Engineer: The target is a MarR family winged helix-turn-helix transcriptional regulator from Nocardia: MPLTETQVKVLAALAGLLPTEALTVQQLSSRTGFAASTVRAILGSHSYDGFASGSRRRPVVWRITARGRSLLCAPGYRDFLPYQVTTTNGAKR

The starting design is an antibody Fv: VH: QVQLVQSGAEVKKPGASVKVSCKAFGYTSRFDAIHWVRQAPGQGLEWVGWILPDKGQTNYAQKFQGRVTMTRDTSISTAYMELSRLRSDDTAVYYCARLQDGDIDDDIWGQGTMVTVSS VL: DIQMTQSPSSVSASVGDRVTIACRASESISDDLNWYQQRPGKAPQLLIYAASNLESGVPSRFSGSGSGTDFTLTINSLQPEDFATYYCQQYDSPSYTFGGGTKLEIK

Folding the sequences together gives this model.
Amino acid sequence: MPLTETQVKVLAALAGLLPTEALTVQQLSSRTGFAASTVRAILGSHSYDGFASGSRRRPVVWRITARGRSLLCAPGYRDFLPYQVTTTNGAKR
Amino acid sequence: QVQLVQSGAEVKKPGASVKVSCKAFGYTSRFDAIHWVRQAPGQGLEWVGWILPDKGQTNYAQKFQGRVTMTRDTSISTAYMELSRLRSDDTAVYYCARLQDGDIDDDIWGQGTMVTVSS
Amino acid sequence: DIQMTQSPSSVSASVGDRVTIACRASESISDDLNWYQQRPGKAPQLLIYAASNLESGVPSRFSGSGSGTDFTLTINSLQPEDFATYYCQQYDSPSYTFGGGTKLEIK
Repeated sequence: MPLTETQVKVLAALAGLLPTEALTVQQLSSRTGFAASTVRAILGSHSYDGFASGSRRRPVVWRITARGRSLLCAPGYRDFLPYQVTTTNGAKR
Repeated sequence: QVQLVQSGAEVKKPGASVKVSCKAFGYTSRFDAIHWVRQAPGQGLEWVGWILPDKGQTNYAQKFQGRVTMTRDTSISTAYMELSRLRSDDTAVYYCARLQDGDIDDDIWGQGTMVTVSS
Repeated sequence: DIQMTQSPSSVSASVGDRVTIACRASESISDDLNWYQQRPGKAPQLLIYAASNLESGVPSRFSGSGSGTDFTLTINSLQPEDFATYYCQQYDSPSYTFGGGTKLEIK
């Protein structure tokens, strides 16, 4: 049930995208610093668990799901969220 | 249909710096790395590093840490590589490239920029 | 950085020969390996990606195999235009690396 730090970091990188953006494995690899093979394994796990979704057509691009966003809001994961557009209260964690 | 066009040849003295430009024409994703690869005369290919255009994040080969700086100007679709404290063994052709990464896109290489370092 | 070791560093062969070039990675790179051909005075050209997939327009006499740490490029029935230098290059690590090259010369 608990995600590893690397699993959270990959998911959080997707959470930091604008609504019109999605990333390939290699784009995620560059952004996270993890090997492409590691990123593929992590995305496979997130896809199975419903936290991320890959496109059906090539190039395969990945997005976080609503379920994945909800997971990152939980205590213990919130600190991995990148700074977002400022909320009405201006808080970030 | 993507094309990478590099700045012209440079002749430099040891100790100087050189800055090579790479302008992209056609579609490019700002999330795709622009790589720099060099080749000294008669020698093999050597990866120098990459830059991600969207936030300017860089990654350099260990050999070049401290001497190379990669930047970009997204408003003109141009990446730059600056190499400082030049030595004669920095004489090489420097390529910018969008390298095949296992996804569908083809390799795209610039034409190369010859940098000659001589006294 | 992942070290990529090519062997042999050079090979002499005749038109029509079969040539095999090896590439070894210092740690597993899955199948994230490119093979490049470079003719003198030209930029490198991609032959094979993901260890075994032929790039569009590359003749079928070229093939690649391997996964993990051990990879090969095979050229069946060499043609005069195949005399060039060949490089492997890994892209599993965010820090890419090339092999040292294998020069293929006419005998």

How does it sit?

Analyst: The structures and binding effects here all come from computation, not measurement. H: and L: mark the binder's heavy and light chains, each numbered sequentially, and unprefixed residues are the target's.

The heavy chain covers the helix carrying Gln26, Gln27, Ser30 and Arg31, along with Glu21, Leu23 and Thr24 in the preceding loop. The light chain takes the next stretch, with L:Pro94 against Gly33 and Phe34, L:Asp92 at Ala36 and Ser37, and L:Asp32 in a salt bridge with Arg40.

Engineer: L:Asp92 hydrogen-bonds to the backbone of Ala36 and Ser37 and to the Ser37 side chain. How does the L:Asp92Thr mutant bind compared with the start?

Analyst: It is predicted to bind far more weakly, and no reliable pose emerges. Aspartate suits the exposed backbone amides at the start of a helix, and neutral, branched threonine probably cannot fill that role.

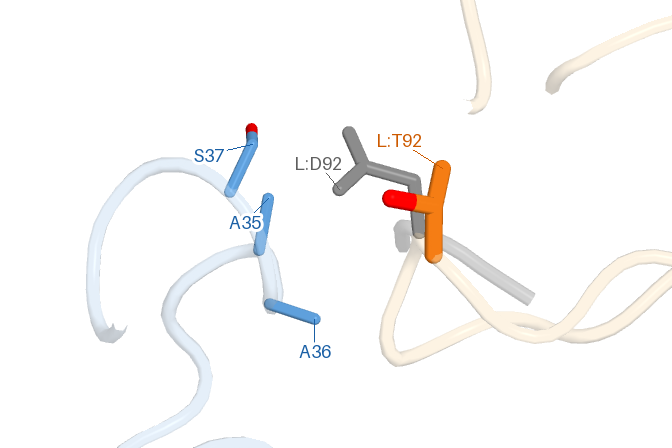
L:Asp92Thr beside Ala35, Ala36 and Ser37, with the old side chain gray, the new one orange and target residues blue. In every panel, a dashed line is a polar contact in that particular model; the text follows the consensus of the predictions, so the two can differ.

Engineer: H:Trp50 in CDR-H2 rests against Ser30. Does H:Trp50Met bind more tightly than the start?

Analyst: No, less tightly, by prediction. Methionine still meets Ser30, and H:Gln57 gains contact with Arg31, but a thin, flexible chain may support this patch less well than a broad ring.

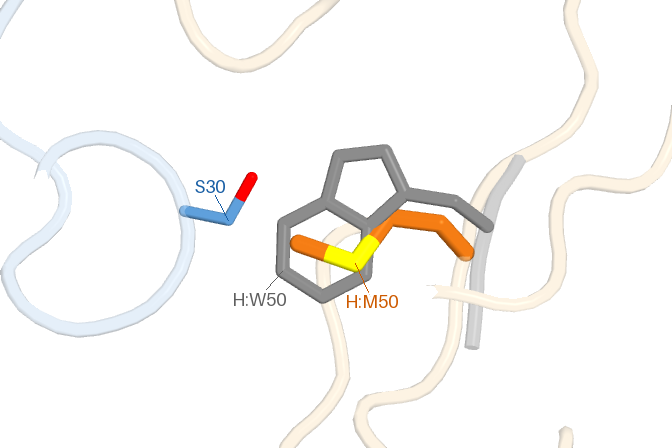
H:Trp50Met with the target's Ser30.

Engineer: H:Asp54, in the same loop, forms a salt bridge with Arg31. Could H:Asp54Trp boost affinity?

Analyst: No, it is expected to reduce binding sharply. The mutant has no dependable placement on the target. Losing the charge pair is a likely cause, and the added bulk may contribute.

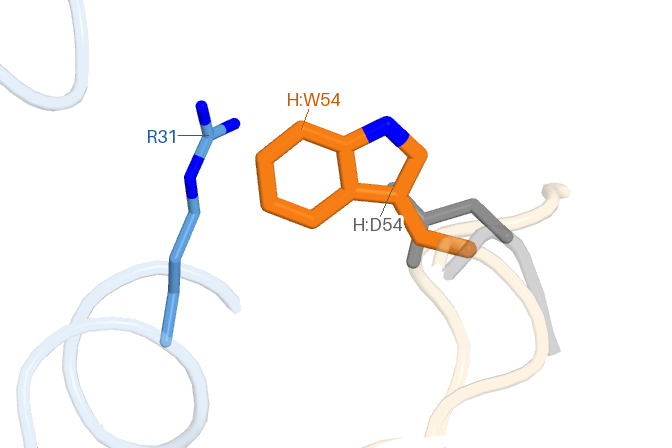
H:Asp54Trp with the target's Arg31.

Engineer: Suppose L:Asp92Ser replaces the aspartate bonded to Ala36 and Ser37. Would the design become a poorer binder?

Analyst: Yes, a far poorer one in the predictions, with no trustworthy pose. Serine is small and unbranched, so threonine's branching is probably not the whole problem. A hydroxyl seems a poor substitute for this carboxylate.

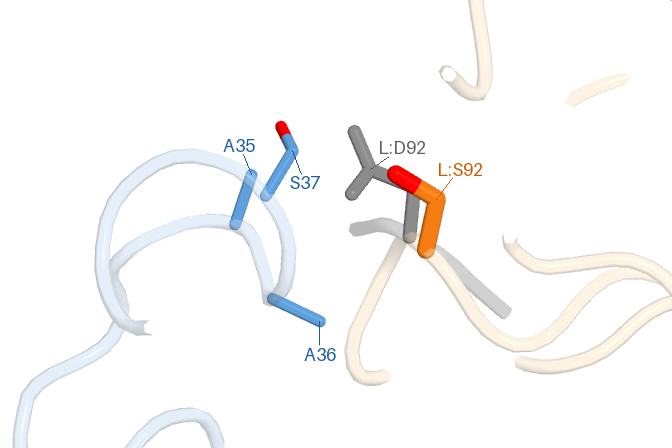
L:Asp92Ser with the target's Ala35, Ala36 and Ser37.

Engineer: H:Arg30 in CDR-H1 makes a salt bridge with Glu21. How does H:Arg30Lys compare with the start?

Analyst: It is predicted to bind more tightly and becomes the best design so far. Lysine keeps the same salt bridge, so the contacts do not explain the gain. Its smaller charged tip may fit more easily.

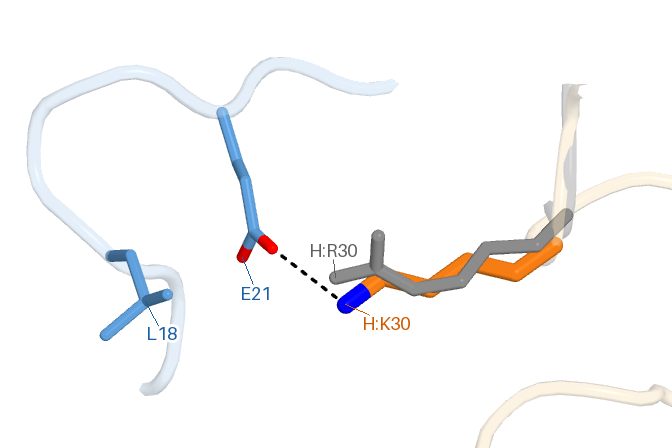
H:Arg30Lys with the target's Leu18 and Glu21.

Engineer: Next door, H:Phe31 lies against Glu21, Leu23 and Gln27. Does adding H:Phe31Ala tighten binding?

Analyst: No, modelled binding is weaker, and the pose shifts. Alanine only grazes Thr24, Pro59 and Val61. The H:Lys30 salt bridge and the hydrogen bond from H:Asp32 to Gln27 disappear, while H:Lys55 pairs with Glu21 instead. The ring probably holds the loop in register.

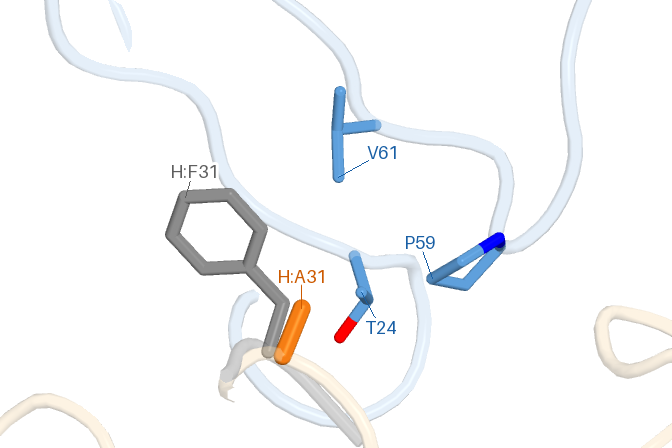
H:Phe31Ala with Thr24, Pro59 and Val61, the old binder laid onto the new pose.

Engineer: Could L:Asp92Tyr, at the position bonded to Ala36 and Ser37, improve on the best design so far?

Analyst: No, predicted binding falls steeply, and the pose is uncertain. A large neutral residue fares as badly as two small ones, which suggests a need for aspartate's charge and geometry.

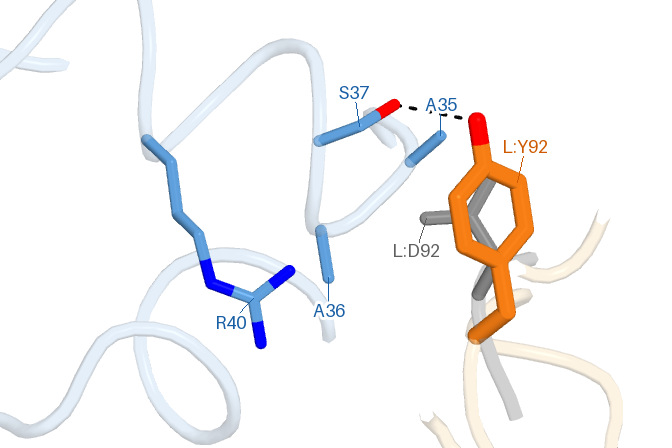
L:Asp92Tyr with the target's Ala35, Ala36, Ser37 and Arg40.

Engineer: H:Ala33 in CDR-H1 has no consistent target contact. With H:Ala33Pro, would this be a poorer binder?

Analyst: No, it is predicted to be a better one, and the change joins H:Arg30Lys in the best design so far. Proline just brushes Ser30. With so little contact, the benefit may come from stiffening the loop in a suitable shape.

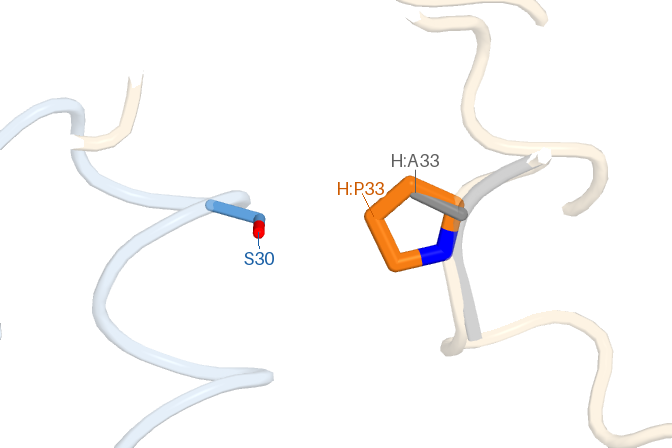
H:Ala33Pro with the target's Ser30.

Engineer: L:Asp31 in CDR-L1 makes no lasting contact with the target. How does L:Asp31Lys compare with the best design so far?

Analyst: Computed binding is about the same, so the change is left out. Lysine also stays clear of the target, which probably explains why reversing the charge matters so little.

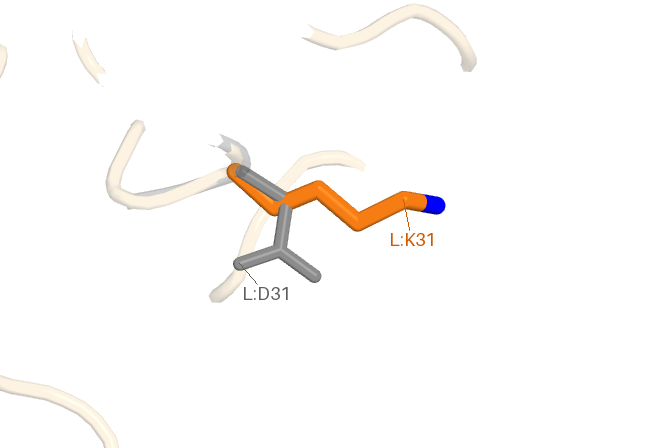
L:Asp31Lys, with no target residue close enough to draw.

Engineer: H:Gln57 in CDR-H2 hydrogen-bonds to the Ser30 backbone. Does H:Gln57Tyr bind more tightly?

Analyst: No, less tightly, according to the prediction. Tyrosine only skims the target's Arg31 and Lys92, and the hydrogen bond is gone. Its rigid ring presumably cannot put a polar group where glutamine's amide reaches.

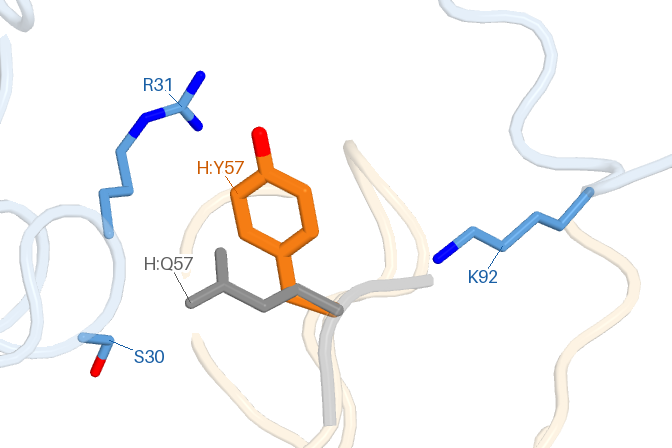
H:Gln57Tyr with the target's Ser30, Arg31 and Lys92.

Engineer: H:Ser29 in CDR-H1 lightly touches Gln27. Could H:Ser29Tyr raise affinity?

Analyst: No, it is expected to lower it. Tyrosine finds no stable partner on the target. Losing so faint a contact hardly explains the drop, though the larger ring might disturb the loop.

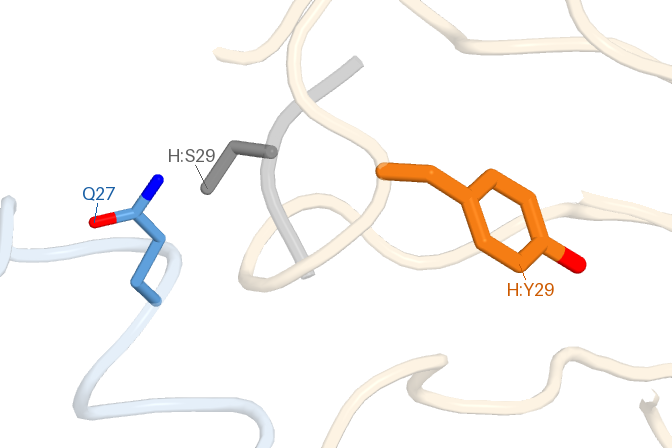
H:Ser29Tyr with the target's Gln27.

Engineer: H:Lys55 in CDR-H2 sits near Arg31, which is also positive. Suppose H:Lys55Asn is present. Would binding be poorer?

Analyst: No, predicted binding is better, and this change is carried forward with the other two. Asparagine makes only glancing contact with Arg31, while H:Gln57 now settles against that arginine. Relief of charge repulsion is the likely reason.

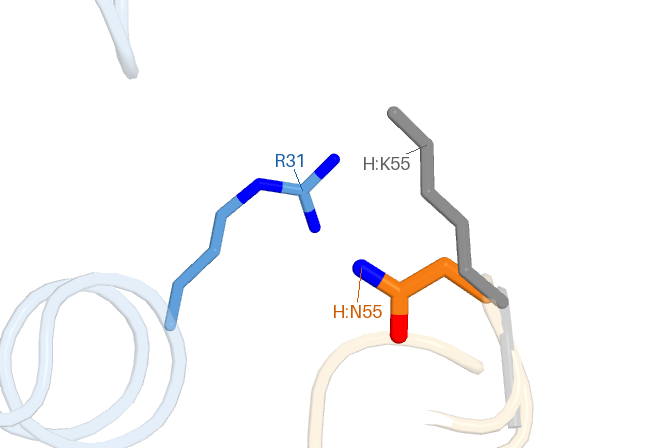
H:Lys55Asn with the target's Arg31.

Engineer: H:Asp101 in CDR-H3 leans on Gln26 and hydrogen-bonds to it through its own backbone. How does H:Asp101Asn compare with the best design so far?

Analyst: It is modelled to bind about equally and is not kept. Asparagine stays against Gln26, although the hydrogen bond goes, as does the packing of H:Gln57 against Arg31. The negative charge appears dispensable here.

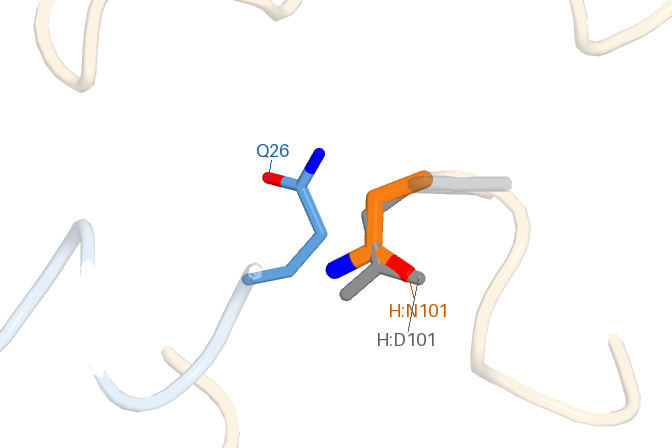
H:Asp101Asn with the target's Gln26.

Engineer: Does H:Asp101Phe, replacing that same aspartate against Gln26, bind more tightly?

Analyst: No, about as tightly in the predictions, so aspartate stays. Phenylalanine also rests on Gln26 without the hydrogen bond. H:Asp103 trades its Thr24 and Gln26 contacts for a salt bridge with Arg58 and contact with Pro59. The loop seems adaptable enough for gains and losses to balance.

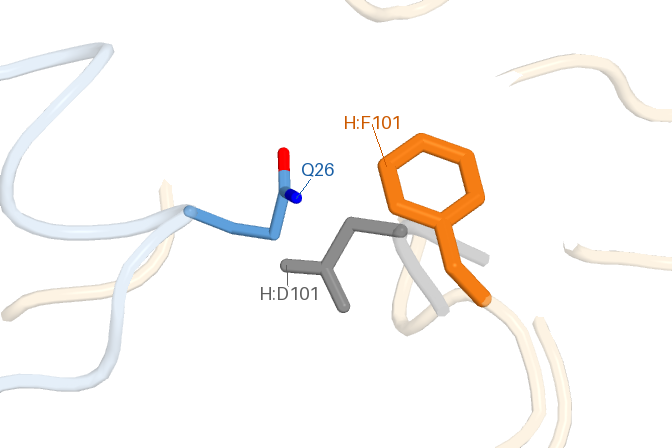
H:Asp101Phe with the target's Gln26.

Engineer: H:Asp54 still pairs with Arg31. Could H:Asp54Thr boost binding?

Analyst: No, it is predicted to reduce binding greatly. Threonine holds no regular target contact, and the pose shifts: H:Lys30 loses Glu21, and H:Phe31 leaves Glu21 and Leu23 for Val61. Since small and large replacements both cost so much, the missing salt bridge is the likeliest shared cause.

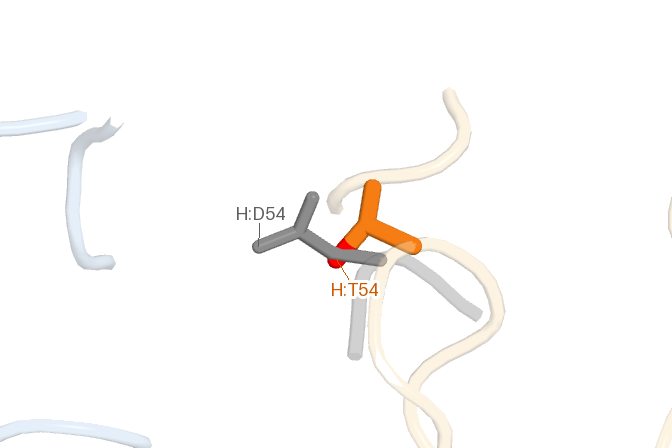
H:Asp54Thr, the old binder laid onto the new pose, with no target residue close enough to draw.

Engineer: Which design comes out best overall?

Analyst: The one with H:Arg30Lys/H:Ala33Pro/H:Lys55Asn, which has a confidently modelled interface and is predicted to bind far better than the start: VH: QVQLVQSGAEVKKPGASVKVSCKAFGYTSKFDPIHWVRQAPGQGLEWVGWILPDNGQTNYAQKFQGRVTMTRDTSISTAYMELSRLRSDDTAVYYCARLQDGDIDDDIWGQGTMVTVSS VL: DIQMTQSPSSVSASVGDRVTIACRASESISDDLNWYQQRPGKAPQLLIYAASNLESGVPSRFSGSGSGTDFTLTINSLQPEDFATYYCQQYDSPSYTFGGGTKLEIK

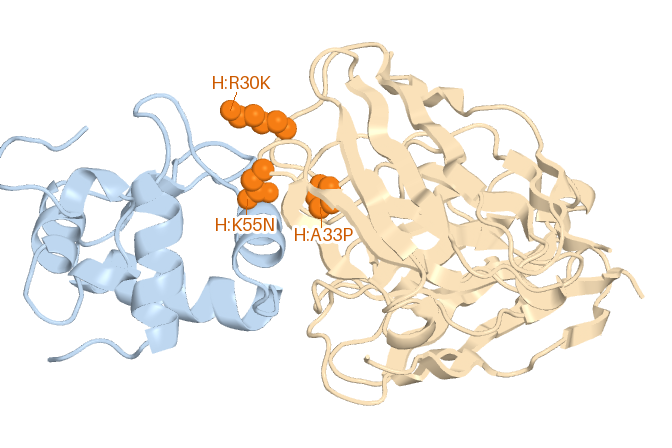
The whole final complex, with the target pale blue, the binder pale orange and side chains that differ from the start as orange spheres.

Engineer: What does this target want from a binder?

Analyst: Above all, the predictions favor two aspartates: H:Asp54 facing Arg31, and L:Asp92 at Ala36 and Ser37. They also favor aromatic rings at H:Phe31, over Leu23 and its neighbors, and H:Trp50, against Ser30, plus the H:Gln57 amide for backbone hydrogen bonds. Lysine is preferred to arginine at H:30, proline to alanine at H:33, and neutral asparagine to lysine at H:55. The links from H:Asp32 to Gln27 and L:Asp32 to Arg40 persist, though no mutant tests them directly.

The predictions argue against neutral replacements for H:Asp54 or L:Asp92, a positive charge beside Arg31, trimming either aromatic ring, and tyrosine at H:29 or H:57. L:31 and H:101 tolerate the changes tried, with no expected gain.